# Minibinder mutations against an antitoxin SocA-like Panacea domain protein

The target is an antitoxin SocA-like Panacea domain-containing protein from Hyphomicrobiales.

Target sequence: MAITLAQATNHLIEVSNKTVVALTASRVVYFAHMLHMGETEGGLLVSDRFFAMPTGPGTPEMQLQLSKRGQAPLRYPFAAAPFKIGREGDAIAKAWSIMKDMSPERIIHEVQREKTAFARTYERNRVAAMSDRSIMEEFLFLHDDS

Starting minibinder sequence: DQKQIMKDLKELYEEAKTVFKKMKSGKIKNLEKVKKLIKKFSDALEKLIKAVKRLGSETDPIEQILAEIPAIIEEMEEEVEEAENQ

Structure prediction before any mutation:
């Protein structure tokens, strides 16, 4: 069952042992969402629609809440209903395990580089919703060894 | 209604842009005043986000503006942080 972006971010805070920062939190959750969608052939990790924003993939509400936290590690949860840890929690943990040792610049690159849903959506600084199709195409491109 | 929300969003957007431009040009230097303005904009945006959610659907112009204001607020926060580190 899909969860909200705030719920996913709260789980990321826990999985990261309170070391993830606001700058990268939405990007790591987006990465989890993209991997989950590809691995489940269209399943949604996050129920909120991701937008390609000047601040990266995310939502206006979540970005507003993240901006209030400054640049220090996220130490306490955002307002959100609790959820039972399951496949969605595992997806977030997997994304963190991949990205935990990356620099913030590397994380931004992985999520916003050419051939990502973000890059295809965010044209000339215009905000737009990131489609499920474009997210699936990013997953397939990332996993194309031919 | 949709028209009132859009009007309020446009006003918030234009006010935030104006304040940010004044910050960049040096016309506003009082950091405590800027912090209060940032909080004002953040609170106003939060209310408008809730109003948009109650509509049940958003139009493209509303979605566009709704996503752009957080970016301006973030840039303003960054300017305040840079000024405090000098």

All structures and binding changes here are computed predictions, not measurements.

## K53E

The starting design is the first reference, and each variant is built on and compared with the best design so far. K53E reverses the charge of Lys53 in binder helix 2. The starting design has no reliable placement on the target, so its residues have no assignable contacts. The K53E form is predicted to grip the target less tightly. Its placement is also uncertain, leaving the loss unexplained.

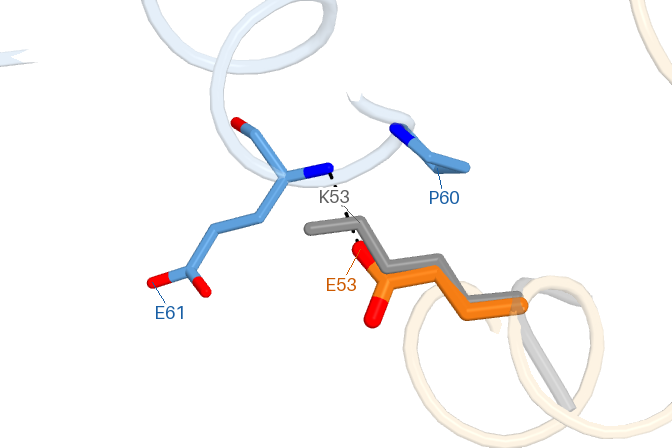
K53E near target Pro60 and Glu61, with the old binder laid onto the new pose, the old side chain gray, the new one orange and target residues blue. In every panel, a dashed line is a polar contact in that particular model; only those that persist from model to model count as bonds in the text.

## L66N

L66N replaces Leu66 in binder helix 3 with a polar amide. The modelled complex is likely looser than with the reference. Asn66 cannot be placed against the target, though losing a hydrophobic side chain for one that suits helices poorly is a plausible cost.

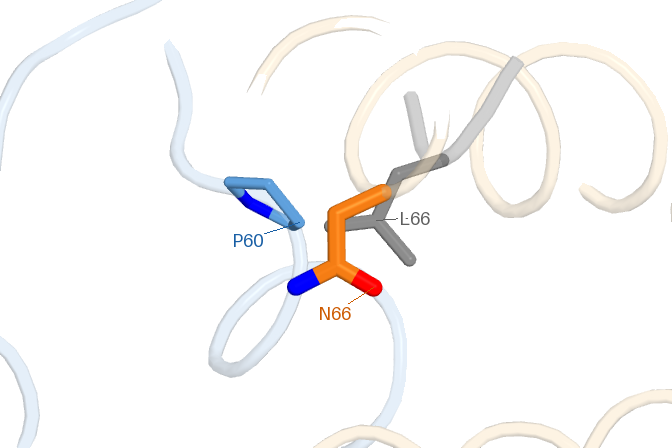
L66N beside target Pro60.

## E81I

E81I exchanges acidic Glu81, late in binder helix 3, for a branched hydrophobic residue. If you make this mutation, predicted binding stays about level, and the reference stands. Ile81 only grazes target Gln71, probably burying too little surface to matter.

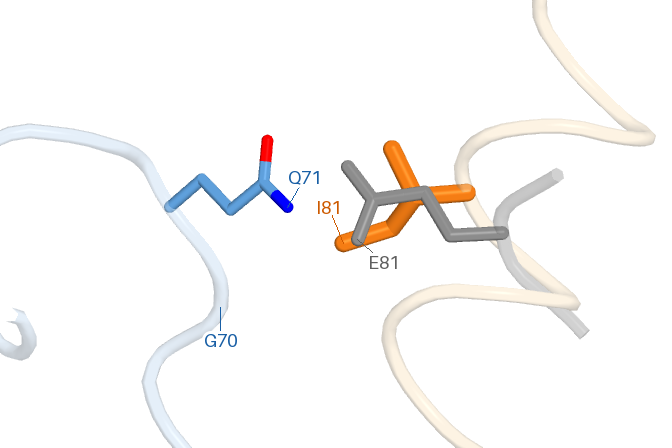
E81I with target Gly70 and Gln71.

## I49L

I49L moves the side-chain branch of Ile49 in binder helix 2 while preserving its size. Scoring I49L suggests poorer predicted binding. No dependable binding geometry emerges, but a loss from so conservative a swap hints that shape matters here.

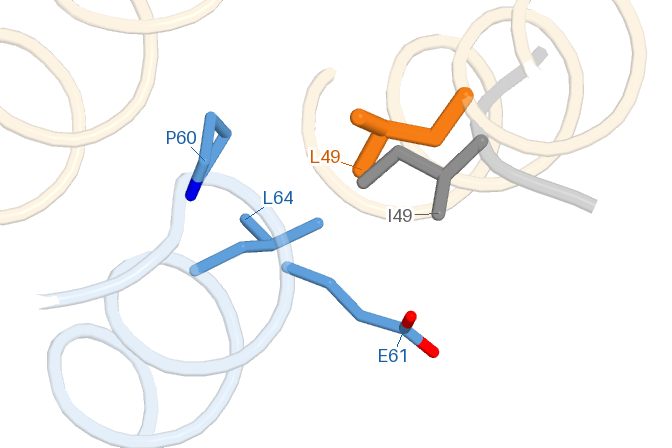
I49L with target Pro60, Glu61 and Leu64.

## Q64H

Q64H puts an imidazole ring in place of the flexible amide of Gln64 in binder helix 3. This variant is one to drop, as it is predicted to bind worse. The model does not settle on where the binder sits, so contacts offer no explanation.

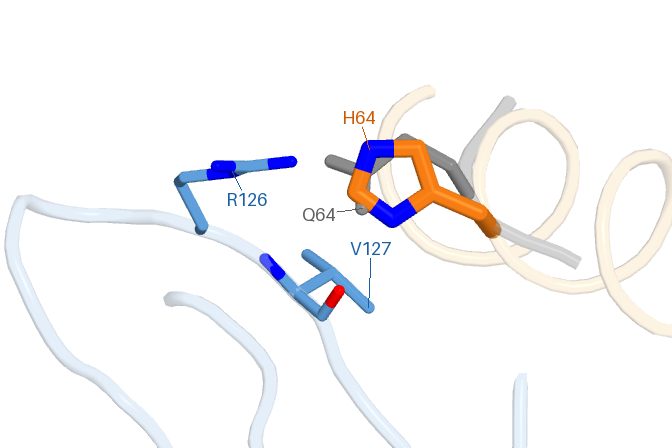
Q64H near target Arg126 and Val127.

## Q64M/E68H

In binder helix 3, Gln64 becomes a nonpolar methionine and acidic Glu68 becomes histidine. Per the model, binding after Q64M/E68H moves downward relative to the reference. The interface remains unresolved, and the loss cannot be assigned to either mutation alone.

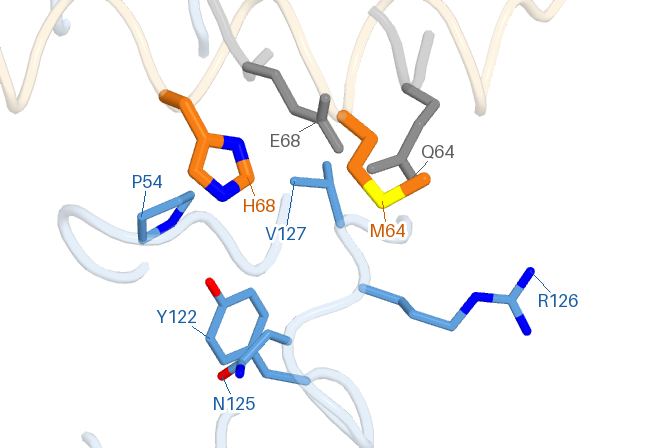
Q64M/E68H with target Pro54, Tyr122, Asn125, Arg126 and Val127.

## L45K

L45K introduces a positive charge at hydrophobic Leu45 in binder helix 2. The L45K form is expected to hold the target less tightly. Lys45 has no trustworthy contacts to inspect; its charge may disturb nonpolar packing within the binder or against the target.

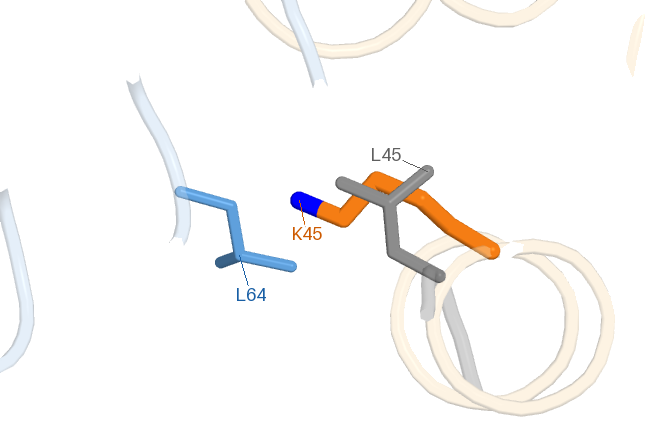
L45K beside target Leu64.

## E74Q/E81K

This pair neutralizes Glu74 and reverses the charge of Glu81, both in binder helix 3. The modelled complex bearing E74Q/E81K is likely about as tight as with the reference, and neither mutation is carried forward. With the docking still uncertain, both could be harmless or their effects could cancel.

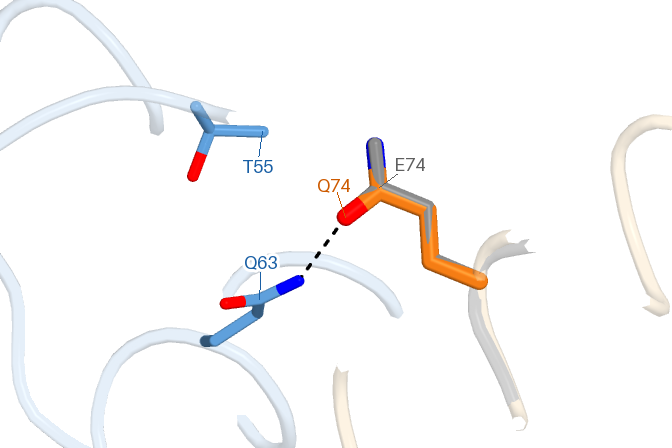
E74Q near target Thr55 and Gln63, with the old binder laid onto the new pose.

## I49V

I49V shortens Ile49 in binder helix 2 by one carbon and keeps its branching. If you make I49V, computed binding goes down. There is no reliable interface to examine, but as leucine also loses ground, both the length and the shape of isoleucine may count.

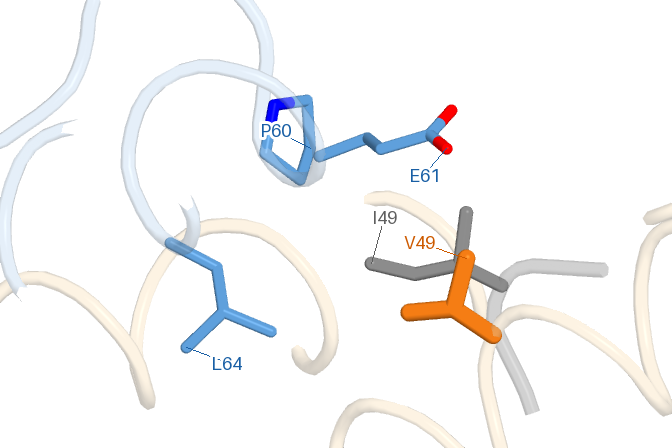
I49V with target Pro60, Glu61 and Leu64.

## E46L

E46L trades the carboxylate of Glu46 in binder helix 2 for a hydrocarbon side chain. Scoring it points to poorer predicted binding. The binder's position stays undefined, so it is unclear whether lost charge or added hydrophobicity is responsible.

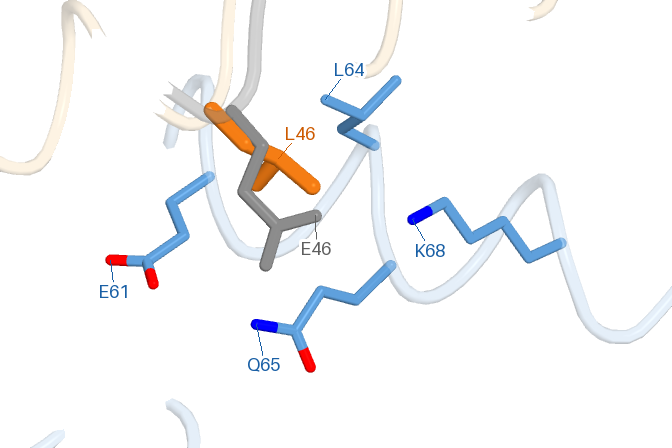
E46L with target Glu61, Leu64, Gln65 and Lys68.

## E46Q

E46Q removes the charge of binder Glu46 but keeps a polar group of similar size. The variant is set aside, with worse predicted binding. It too lacks a clear placement, although losses with both glutamine and leucine suggest that the negative charge is useful.

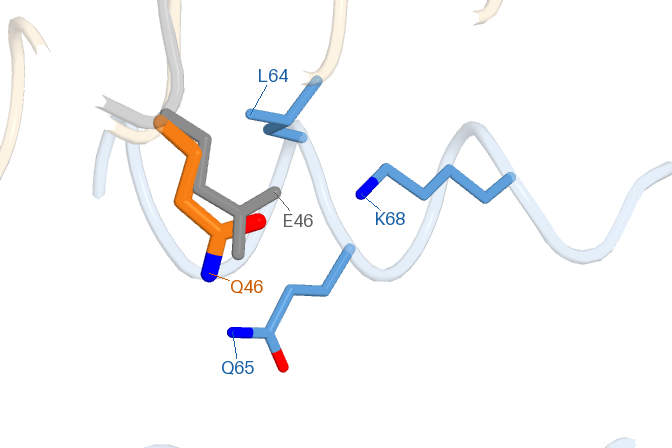
E46Q with target Leu64, Gln65 and Lys68.

## E74Q

Here Glu74 in binder helix 3, which has no assignable partner, becomes glutamine on its own. Per the model, binding moves upward, and E74Q becomes the reference.

The binder now has a well-defined position, with its Gln74 hydrogen bonding to target Gln63. An amide can donate hydrogen bonds as well as accept them, and it costs less to bury than a carboxylate, which may suit this uncharged spot. The level result for E74Q/E81K implies that E81K offsets the benefit.

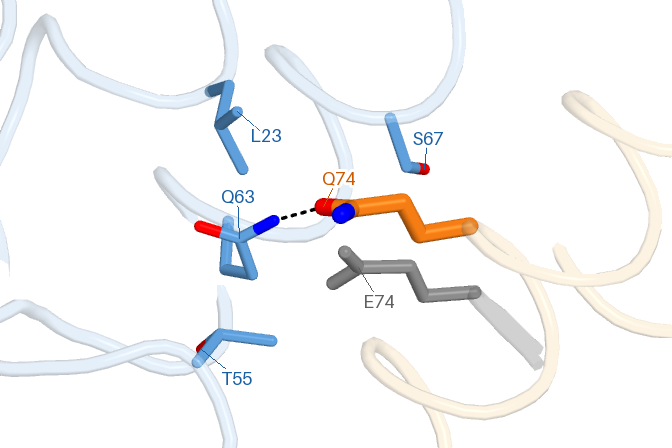
E74Q with target Leu23, Thr55, Gln63 and Ser67.

## Q64H/L66F

Q64H/L66F puts rings at two positions in binder helix 3. In the reference, binder Gln64 rests against target Val127 and hydrogen bonds to its backbone, while binder Leu66 lies against target Pro60. The Q64H/L66F form is predicted to grip the target far less tightly.

The defined binding geometry disappears. Histidine may fail to reproduce the backbone hydrogen bond, in keeping with the earlier Q64H loss, and phenylalanine may crowd the target proline. The share due to L66F is not isolated.

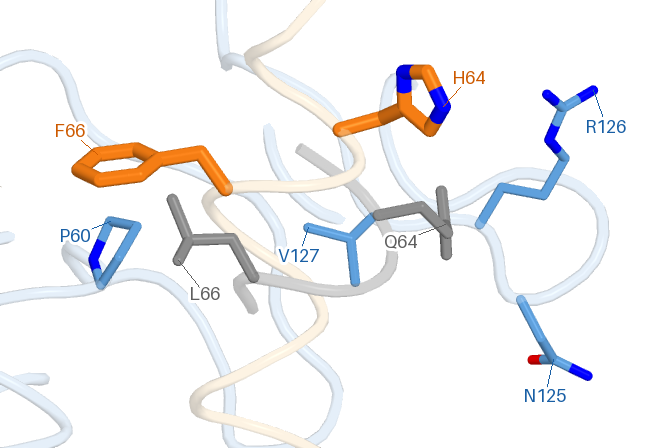
Q64H/L66F with target Pro60, Asn125, Arg126 and Val127.

## E46F/I49Y

E46F/I49Y places large aromatics on neighboring turns of binder helix 2. Binder Glu46 forms a salt bridge with target Lys68, and binder Ile49 nestles against target Glu61 and Leu64. The modelled complex is likely much looser than with the reference.

The binder can no longer be placed reliably. Phenylalanine cannot form the salt bridge, and tyrosine may be too bulky where even leucine and valine are unfavorable. Either or both could drive the loss.

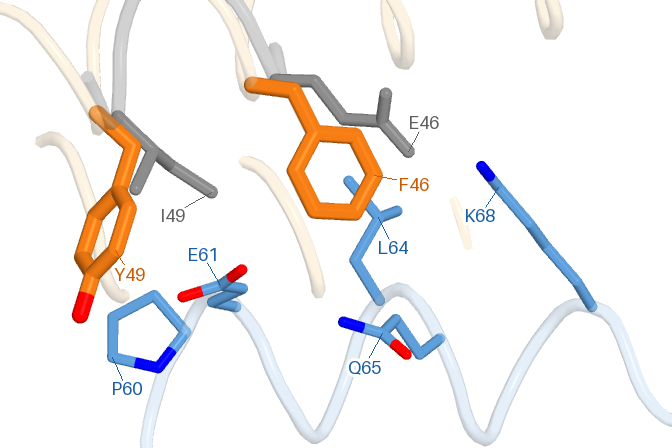
E46F/I49Y with target Pro60, Glu61, Leu64, Gln65 and Lys68.

## A71G

A71G removes the methyl group of Ala71 in binder helix 3, which sits against target Pro54. If you make A71G in this binder, predicted binding falls. The docking becomes uncertain again. Glycine gives up packing and makes a helix more flexible, and this reference may have too little other support around target Pro54 to absorb the change.

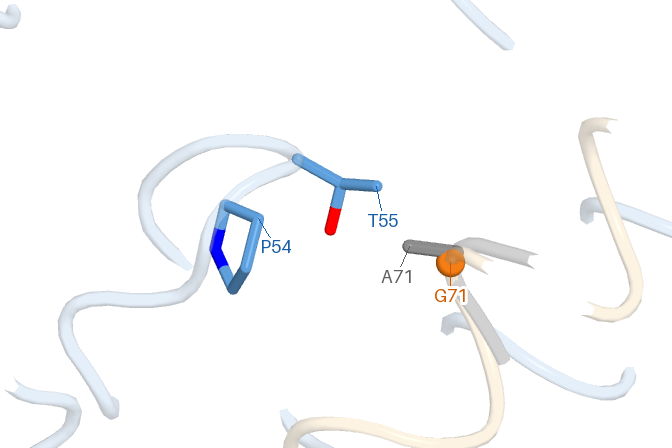
A71G with target Pro54 and Thr55.

## E46K

E46K reverses the charge of binder Glu46, the salt-bridge partner of target Lys68. Scoring E46K suggests weaker binding in the model. No dependable pose remains, and a likely cause is that an attractive pair gives way to two positive charges. Every replacement tried at this position removes the acid, and every such variant fares worse.

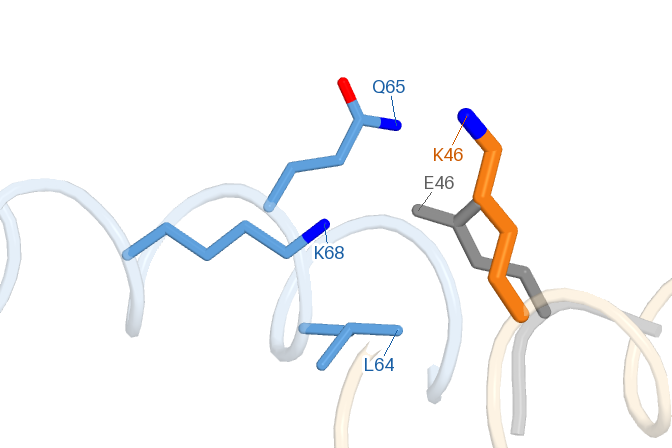
E46K with target Leu64, Gln65 and Lys68.

## P70M/E75L

Both mutations lie in binder helix 3. Binder Pro70 touches target Pro60 and Gln63, whereas binder Glu75 has no consistent partner on the target. The P70M/E75L variant is a keeper: it is predicted to bind far better and becomes the reference, with E74Q retained.

Binder Met70 keeps the proline's partners and also reaches target Met53 and Leu64, while binder Leu75 settles against target Pro54. Binder Gln74 now leans on that proline too, and switches its hydrogen bond from target Gln63 to Thr55. Binder Leu45 loses contact with target Leu64, as does binder Glu81 with target Gln71.

The gain plausibly comes from covering more of the target's nonpolar surface. Replacing a proline may also make the helix more regular. Neither mutation is tested alone, so the credit belongs to the pair.

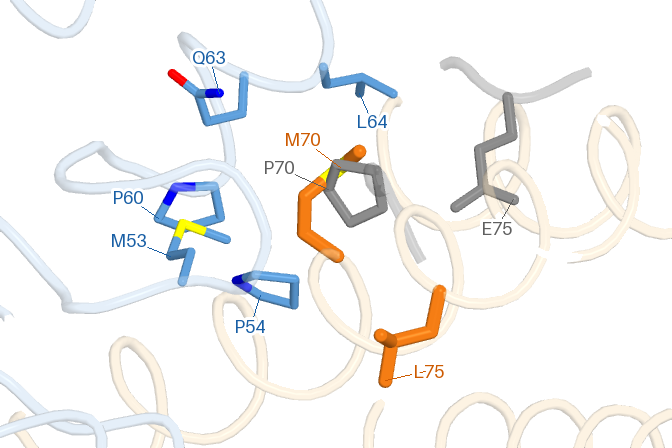
P70M/E75L with target Met53, Pro54, Pro60, Gln63 and Leu64.

## S42K

S42K puts a long, positively charged side chain at Ser42 in binder helix 2, which only brushes target Leu64. Per the model, binding rises relative to the reference, and S42K is carried forward.

Binder Lys42 lies along target Leu64 and hydrogen bonds to target Ser67. Reach is a likely explanation: the lysine's hydrocarbon stem can cover the leucine while its amino group finds a polar partner.

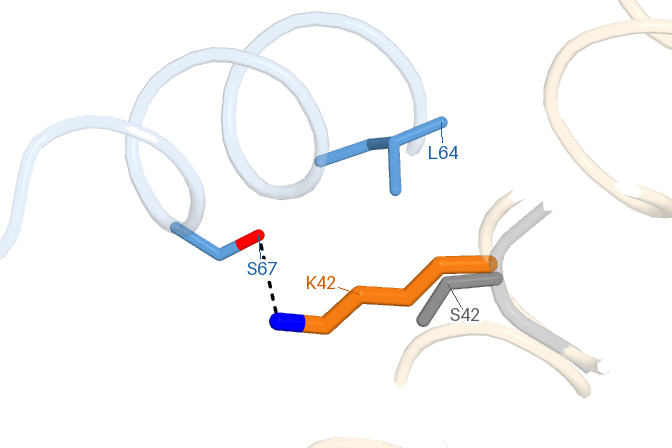
S42K with target Leu64 and Ser67.

## L55N/A71G

L55N makes Leu55 in binder helix 2 polar, at a position with no lasting target contact. A71G again removes the binder methyl group that meets target Pro54. The L55N/A71G form is predicted to grip the target about as tightly, so the reference is unchanged.

Binder Asn55 likewise finds no steady partner, and binder Gly71 only skims target Met53, Pro54 and Val127. The salt bridge from binder Glu63 to target Arg49 is lost. These contacts do not explain the level outcome. Binder Met70 and Leu75 may now supply enough nearby packing to make glycine tolerable, though a contribution from L55N or S42K cannot be excluded.

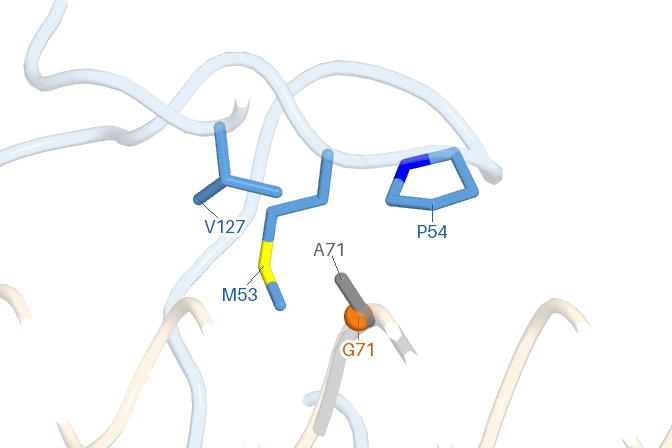
A71G with target Met53, Pro54 and Val127.

## S42K/P70M/E74Q/E75L

The best design overall carries S42K/P70M/E74Q/E75L. It has a confidently modelled interface and is predicted to bind far better than the starting design.

Final sequence: DQKQIMKDLKELYEEAKTVFKKMKSGKIKNLEKVKKLIKKFKDALEKLIKAVKRLGSETDPIEQILAEIMAIIQLMEEEVEEAENQ

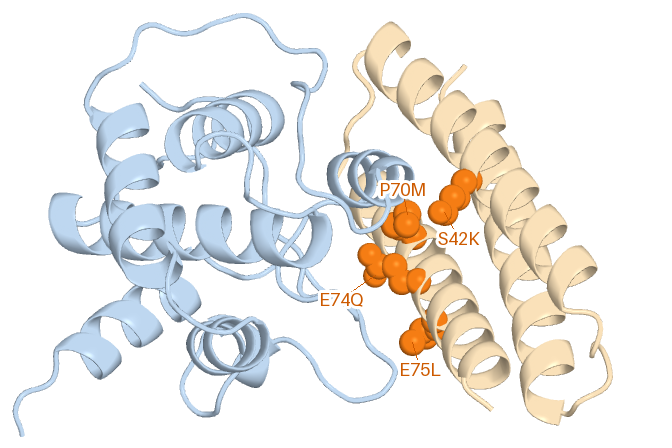
The whole final complex, with the target pale blue, the binder pale orange and side chains that differ from the start as orange spheres.

The predictions favor a hydrophobic face on binder helix 3, laid over the target's Phe51 to Thr55 loop and the adjoining helix. Binder Met70 spans target Met53, Pro60, Gln63 and Leu64. Binder Leu66 and Ala67 cover target Pro60, with the alanine also meeting target Phe51, and binder Ala71 and Leu75 cover target Pro54.

Around this face, the predictions prefer neutral amides at binder Gln74, for target Thr55, and binder Gln64, for the backbone of target Val127. Binder Asp60 and Glu63 pair with target Arg49, although neither is mutated directly and one variant loses the Glu63 bridge at no evident net cost.

On binder helix 2, the favored features are complementary charge and close fit. That means an acid at position 46 for target Lys68 and Gln65, lysine at 53 and isoleucine at 49 for target Glu61, and a long side chain with a polar tip at 42 for target Leu64 and Ser67.

The predictions argue against removing the acid at binder position 46, reversing the charge at 53, reshaping Ile49, replacing Gln64, or putting polar residues at 45 or 66. The aromatic pairs at binder positions 46/49 and 64/66 bring large predicted losses, and glycine at 71 is at best tolerated.